# Side-chain replacements in a nanobody designed against a DUF6974 domain-containing protein

The target is a DUF6974 domain-containing protein from Alphaproteobacteria.

Target sequence: MTKLMNVTIQTFKTENEMELSISRWDGVKDQFMPLFRDAGLVRYSTSKVWNREGQFQLLHVFEYRDQEAAEACIPIWQKIETKWKEKIENVTSGYRGVLIDQFNFDHHHH

Starting nanobody, numbered sequentially along the chain: DVQLVESGGGLVQPGGSLRLSCAASESIFNFKFMAWYRQGPGEQRELVAVILRSGRQIYADSVKGRFTISRDNAKNMVYLLMSNLRPEDTAVYYCNRDENAPWGQGTQVTVSS

The predicted pose of the binder on its target:
């Protein structure tokens, strides 16, 4: 099994634009969750970056079952991007890695 | 760029079947995926089905169990076999390999209620 990890930093001009982006995702995410599950997105998390003063950034971490799953998600992400005519201006920077080691030390969950 | 021509649409009664075809001007083997989309009157274009290079298939919930995407690499063809059609399947159907690539003319599917 060769999990693929994608880490993307998304930078916005203003806090309001970042918050709008979060709100847009919240408004459509349930519609696309079944497609993502079937395609092989294992985990997706989004965090507000806190240690870059004066910047408004989201940290996106995508864990795909494998490269094929990441490819299957491309059209899903593309469709989500077309839901709004007015684009929120942002800059993205990212890394993709093949997972070579992973540990989960948290065995309590609800 | 790659030209895509959709065909096989038509008028069909509820419960009927159609097979849509997508002819590509270049080899489709090297694309990461091919997909079918549809756009109903006054609606946004939506993703219907995806087929990966490996042959793995992904379907929207609204068509799962009723539609089958397939491809023939030797003929540079992608197909959408639609069965148990319903009025809500009425739309112009498009194939593509990228939302940002040029779209073809599409093929109209009309399911009479």
């Amino acid at each position: 099994m060769t999990k693929l990890m994608n880490v993307t930093i998304q930078t916005f001009k203003t806090e309001n634009e970042m918050e709008l982006s979060i709100s847009r995702w919240d408004g459509v995410k349930d519609q696309f969750m079944p497609l993502f599950r079937d395609a092989g997105l294992v985990r997706y998390s989004t965090s507000k970056v806190w240690n870059r003063e004066g910047q408004f950034q989201l940290l996106h971490v995508f864990e795909y079952r494998d490269q094929e799953a990441a490819e299957a998600c491309i059209p899903i992400w593309q469709k989500i991007e077309t839901k709004w005519k007015e684009k929120i201006e942002n800059v993205t920077s990212g890394y993709r890695g093949v997972l070579i080691d992973q540990f989960n030390f948290d065995h309590h969950h609800h | 760029d790659v030209q895509l021509v959709e065909s096989g649409g038509g008028l069909v009664q509820p419960g009927g079947s159609l097979r849509l075809s997508c002819a590509a001007s270049e080899s489709i083997f090297n694309f990461k995926f091919m997909a079918w989309y549809r756009q109903g009157p006054g609606e946004q274009r939506e993703l219907v089905a995806v087929i990966l290079r490996s042959g793995r298939q992904i379907y929207a919930d609204s068509v799962k169990g009723r539609f089958t995407i397939s491809r023939d690499n030797a003929k540079n063809m992608v197909y959408l076999l639609m069965s148990n059609l319903r009025p809500e399947d009425t739309a112009v159907y498009y194939c593509n390999r990228d939302e940002n690539a040029p779209w073809g003319q599409g093929t109209q599917v009309t399911v009479s209620s």

All structures and effects described here are computed from a structural model and have not been verified by measurement.

## CDR3 and CDR2

Following the replacement E99→K in CDR3, predicted binding is greatly reduced. The binder's E99 forms a salt bridge with target K79, lies against Q78 and K79, and hydrogen-bonds to Q78 through its backbone. The mutant has no reliable modelled pose, plausibly because an attractive charge pair becomes a repulsive one. The starting sequence remains the working design.

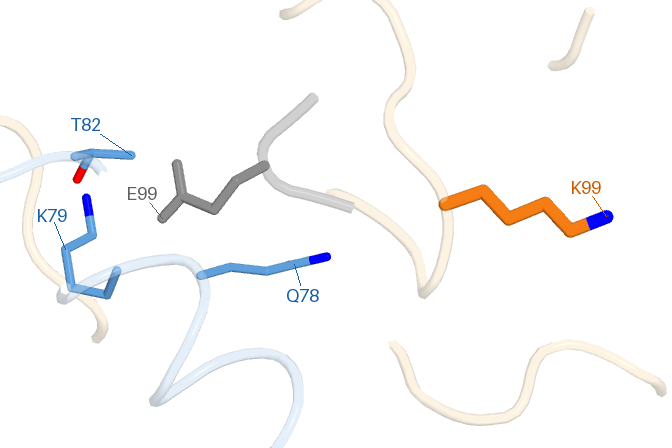
E99→K overlaid on the earlier design's pose near target Q78, K79 and T82, with the old side chain gray, the new one orange and target residues blue. In every panel, a dashed line is a polar contact in that particular model; the description keeps to bonds found in a majority of the models.

The pair L52→T in CDR2 and D98→S in CDR3 seems, in the model, to help binding. T52 keeps the leucine's contacts with target E68 and A72 and adds a hydrogen bond to E68, while S98 gives up a hydrogen bond to target Q78. Nearby, the binder's R56 trades hydrogen bonds to the target backbone at D38 and A39 for salt bridges with D66 and E68. Neither replacement can be credited alone, and both enter the working design.

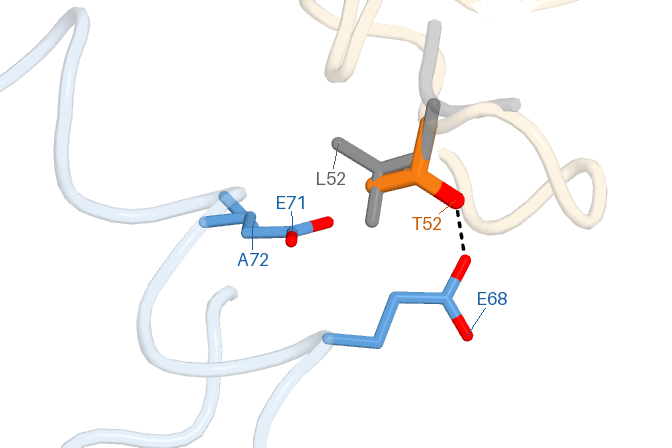
L52→T beside target E68, E71 and A72.

## The acidic patch around target E68

The combined effect of R56→L and I58→V in CDR2 is to reduce predicted binding. L56 still touches target E68 and hydrogen-bonds to it through the backbone, but the salt bridges with D66 and E68 are gone. The shorter V58 retains target D38 and A39 and no longer reaches L35. Either loss could contribute, and the mutant is set aside.

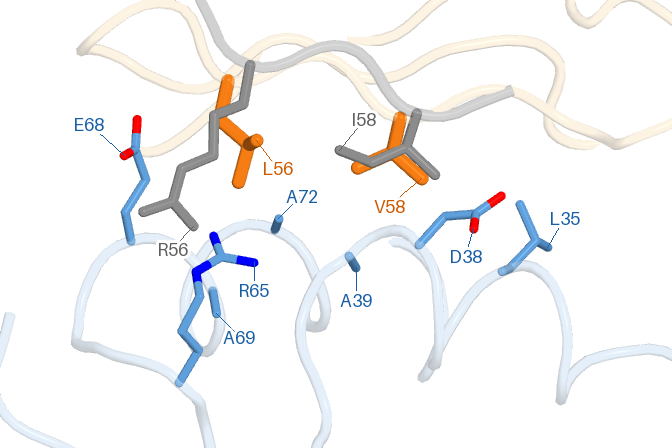
R56→L and I58→V with target L35, D38, A39, R65, E68, A69 and A72.

According to the prediction, R56→L alone also makes the binder worse at holding the target. Leucine rests against target E68 without forming either salt bridge, and the backbone hydrogen bond from the binder's S54 to E68 disappears. In this background, arginine's pairing with the acidic residues apparently outweighs its proximity to the positive target R65, so R56 stays.

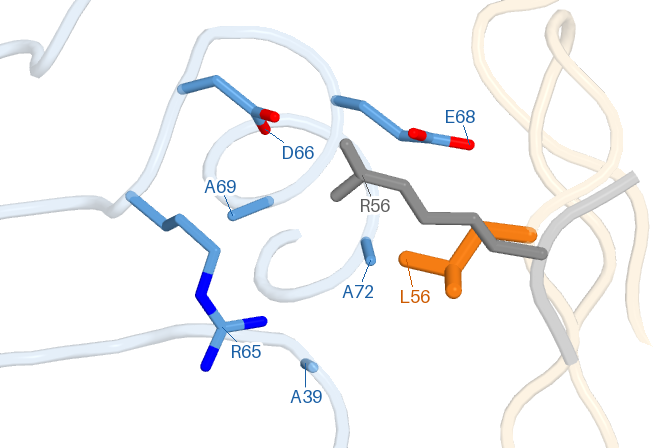
R56→L with target A39, R65, D66, E68, A69 and A72.

With R56→E and Y59→L in place, the binder is predicted to fall far short of the working design. No dependable pose emerges. Glutamate would bring a negative charge up to target D66 and E68, which makes repulsion a likely cause. The binder's Y59 only grazes target L35 and D38, but its share of the loss is not isolated. Neither replacement is kept.

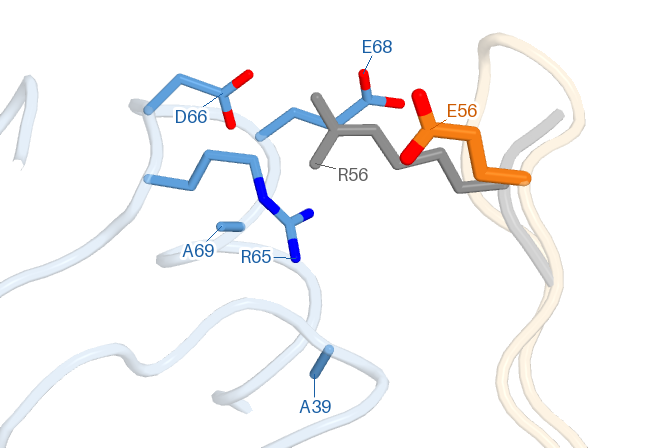
R56→E overlaid on the earlier design's pose near target A39, R65, D66, E68 and A69.

When T52→M is present, the binder's hold on the target is expected to stay about the same. Methionine gives up the hydrogen bond to target E68 and lies against E71 and A72. The binder's R56 loses its salt bridge with target D66 but regains the backbone of D38 and A39. These exchanges appear to cancel, and the working design keeps T52.

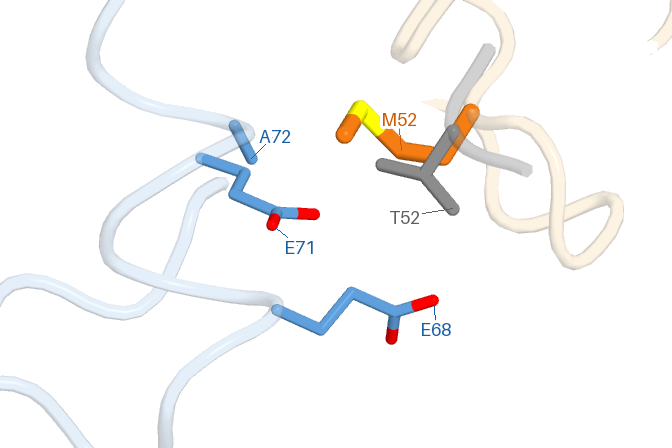
T52→M beside target E68, E71 and A72.

## CDR1 and CDR2 around target E68 and E71

Following K32→Y in CDR1 and Y59→S in CDR2, computed binding drops sharply. The mutant cannot be placed on the target with confidence. The binder's K32 lies against target E71, so tyrosine removes a positive charge near an acid, while serine at 59 removes a ring that may support the nanobody's own structure. The two effects cannot be separated, and both replacements are dropped.

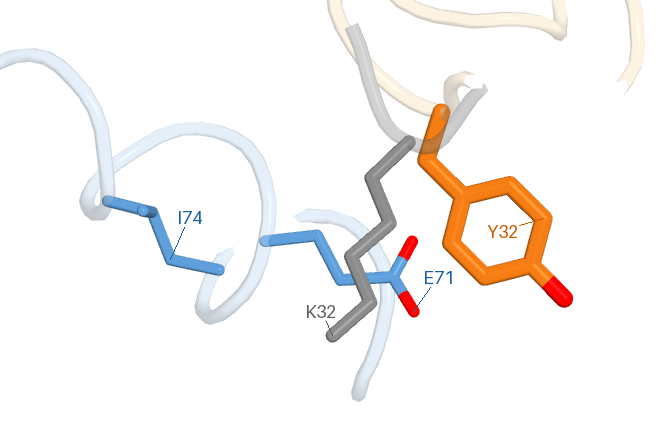
K32→Y overlaid on the earlier design's pose near target E71 and I74.

Taken together, T52→V and S54→K look favorable for predicted binding. V52 cannot hydrogen-bond through its side chain, but it touches target E71 as well as E68 and A72. K54 rests against E68 in place of the serine's hydrogen bonds. The binder's R56 gains a backbone hydrogen bond to E68, and I58 reaches target A72. Broader packing and extra positive charge near an acidic surface may both contribute. The pair joins the working design.

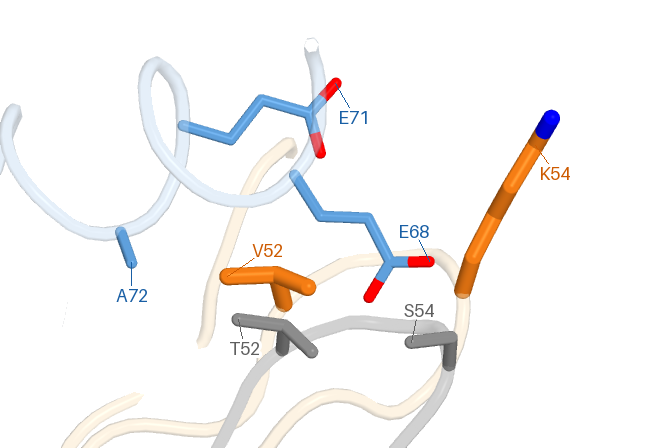
T52→V and S54→K beside target E68, E71 and A72.

What R56→L does in this new background is greatly reduce predicted binding. Here the arginine forms a salt bridge with target D66 and hydrogen-bonds to E68 and the backbone of A39. The leucine mutant yields no trustworthy pose. With side-chain hydrogen bonds already gone from binder positions 52 and 54, the loop may depend more heavily on R56, which is retained.

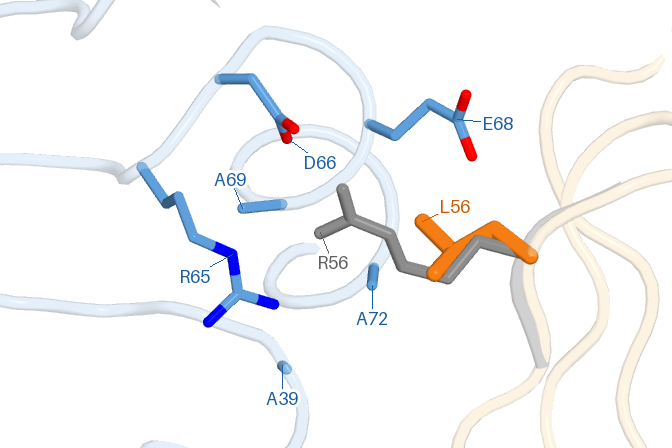
R56→L overlaid on the earlier design's pose near target A39, R65, D66, E68, A69 and A72.

The model finds that V52→T with R56→L leaves the binder no better or worse at holding the target. T52 restores a hydrogen bond to target E68, while L56 touches A39 and E68 and keeps the backbone hydrogen bond to E68. Only position 52 differs from the previous mutant, so threonine compensates for the missing arginine, perhaps by supplying another polar anchor. The earlier R56→L mutants that carry T52 have serine at 54, which suggests that K54 also matters. The working design is unchanged.

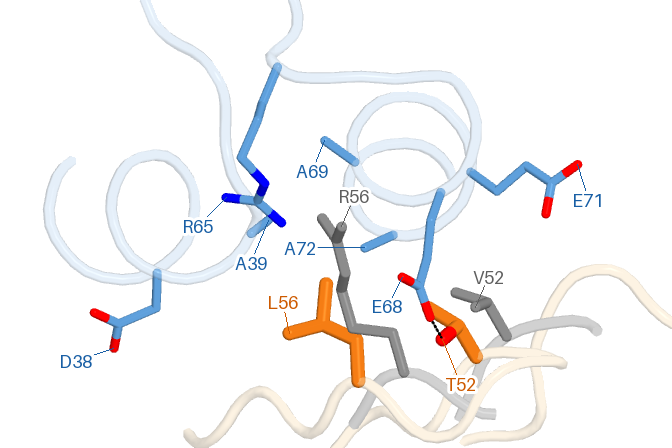
V52→T and R56→L with target D38, A39, R65, E68, A69, E71 and A72.

With R53→I in CDR2, the modelled binder underperforms the working design. Both side chains make only marginal contact with target E71, although the binder's K32 loses its contact with E71 in the mutant. Direct contacts at 53 explain little; the loss of positive charge near an acidic surface is one possibility. R53 stays.

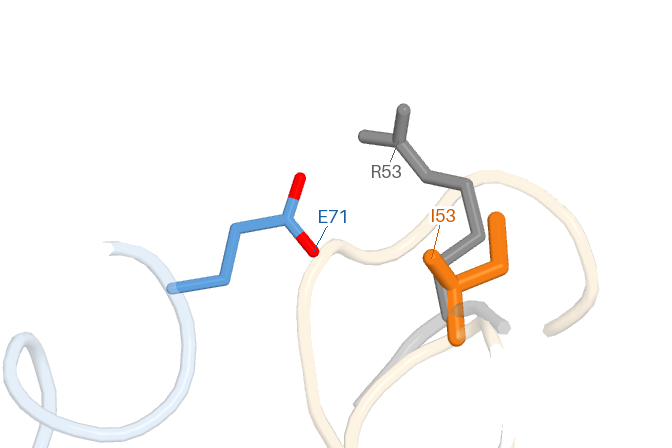
R53→I near target E71.

## The target surface from D38 to T82

Once F33→W is introduced in CDR1, the predicted hold on the target loosens. Phenylalanine sits against the nonpolar target residues I74 and P75. Tryptophan keeps P75 but exchanges I74 for the polar Q78, and the binder's L47 loses contact with P75. The larger ring seems to fit this patch less well and is not adopted.

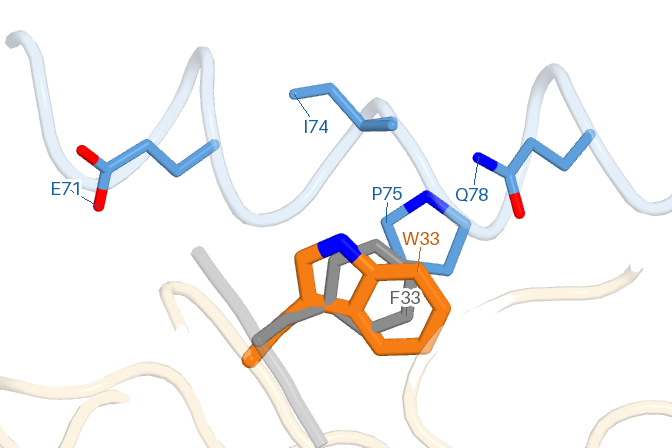
F33→W with target E71, I74, P75 and Q78.

After G55→S in CDR2, predicted binding is reduced. Glycine scarcely contacts target E68, whereas serine hydrogen-bonds to it; meanwhile the binder's L47 loses contact with target I76. The added hydrogen bond brings no net benefit, possibly because the loop needs a backbone conformation that glycine adopts most easily. G55 is kept.

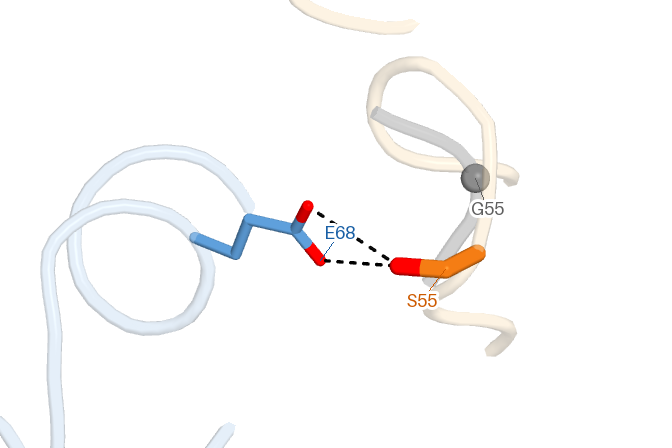
G55→S beside target E68.

The combination of F33→I and S98→L seems to hurt predicted binding badly. The model settles on no convincing pose. Isoleucine removes the ring that covers target I74 and P75, and leucine puts a bulkier, nonpolar group where serine only brushes target Q78. Either could be responsible, and neither is carried forward.

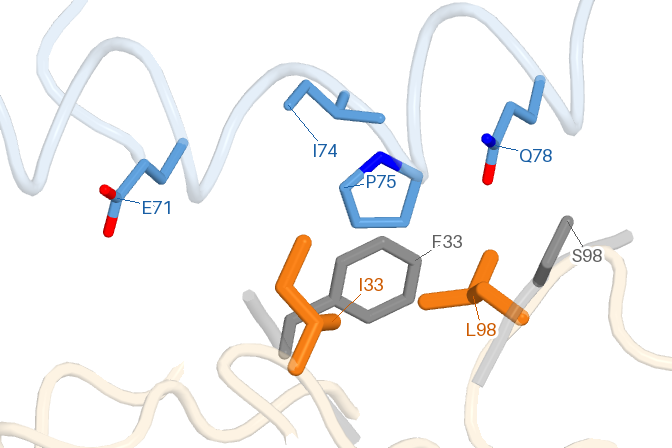
F33→I and S98→L with target E71, I74, P75 and Q78.

The net effect of G55→H and I58→V is a large reduction in computed binding. Histidine, like glycine, hardly meets target E68. V58 keeps target D38 and A39 but loses A72, and the binder's R56 loses its backbone hydrogen bond to E68. The result is consistent with a preference for glycine at 55, although thinner packing at 58 may share the blame. The mutant is discarded.

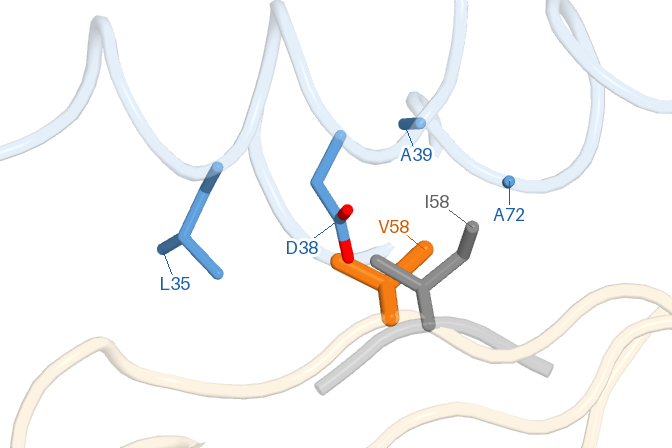
I58→V with target L35, D38, A39 and A72.

By the prediction, Y59→L with E99→A makes the binder worse at holding the target. Position 59 stays at the fringe of target L35 and D38. A99 preserves the backbone hydrogen bond to target Q78 but loses the salt bridge with K79 and the packing against K79 and T82. The binder's R56 also loses its salt bridge with target D66. The pattern fits a need for an acid at 99, though Y59→L may contribute, and the working design stands.

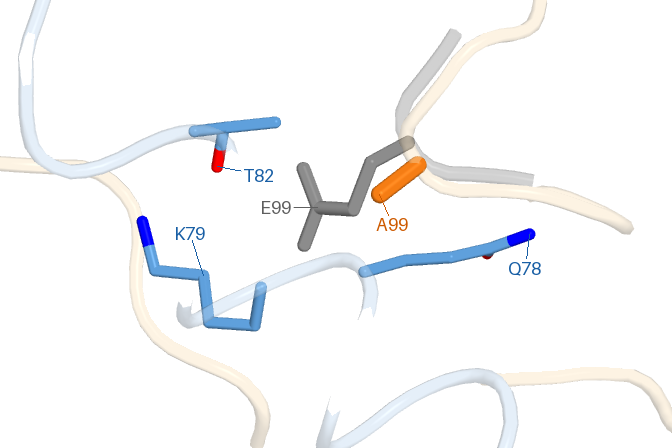
E99→A with target Q78, K79 and T82.

With V50→I in CDR2, the binder is predicted to outbind the working design. Valine touches target P75, and isoleucine, longer by one carbon, reaches I76 as well. The added nonpolar contact probably accounts for the gain, despite the loss of the backbone hydrogen bond between the binder's R56 and target E68. I50 is carried forward.

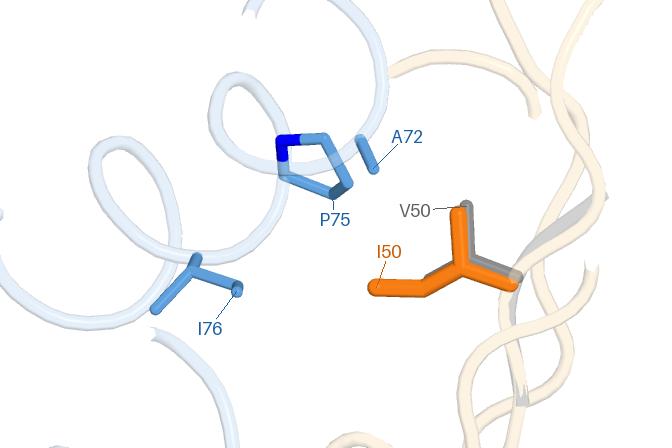
V50→I with target A72, P75 and I76.

## The resulting interface

The best design overall differs from the start by V50→I, L52→V, S54→K and D98→S. It is predicted to bind far better than the starting nanobody, and its interface is modelled with confidence.

Final sequence: DVQLVESGGGLVQPGGSLRLSCAASESIFNFKFMAWYRQGPGEQRELVAIIVRKGRQIYADSVKGRFTISRDNAKNMVYLLMSNLRPEDTAVYYCNRSENAPWGQGTQVTVSS

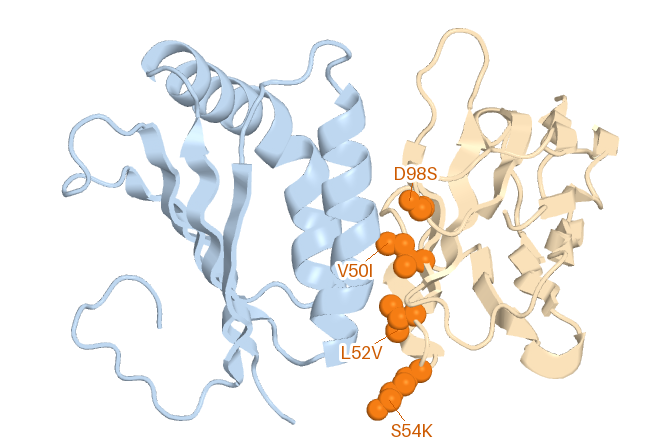
The final complex, with the target pale blue, the binder pale orange and side chains that differ from the start shown as orange spheres.

The predictions favor closely fitted nonpolar side chains on the helical patch at target I74, P75 and I76, supplied by the binder's F33, L47 and I50. Size matters here: isoleucine is preferred to valine at 50, but phenylalanine to tryptophan at 33. The binder's I58 covers target D38, A39 and A72, and valine there appears only in mutants predicted to be weaker.

Toward target D66, E68 and E71, the predictions favor a positively charged binder surface made of K32, R53, K54 and R56. In the final model, R53 forms a salt bridge with E71 and R56 with D66. Binder position 52 accepts several side chains, with valine serving well alongside K54 and R56. Leucine at 56 is tolerated only when T52 and K54 are both present.

At target K79 the preferred charge is reversed, and the binder's E99 provides it. Framework residues, which no mutant varies, complete the interface: Y37 and the R45 backbone meet target K79, Q44 hydrogen-bonds to K83, and K64 pairs with D38.

The predictions argue against a positive charge at binder position 99, removal of the charge at 53, and serine in place of G55. On less direct evidence from paired replacements, they also disfavor an acid at 56, histidine at 55, and the loss of K32 or Y59.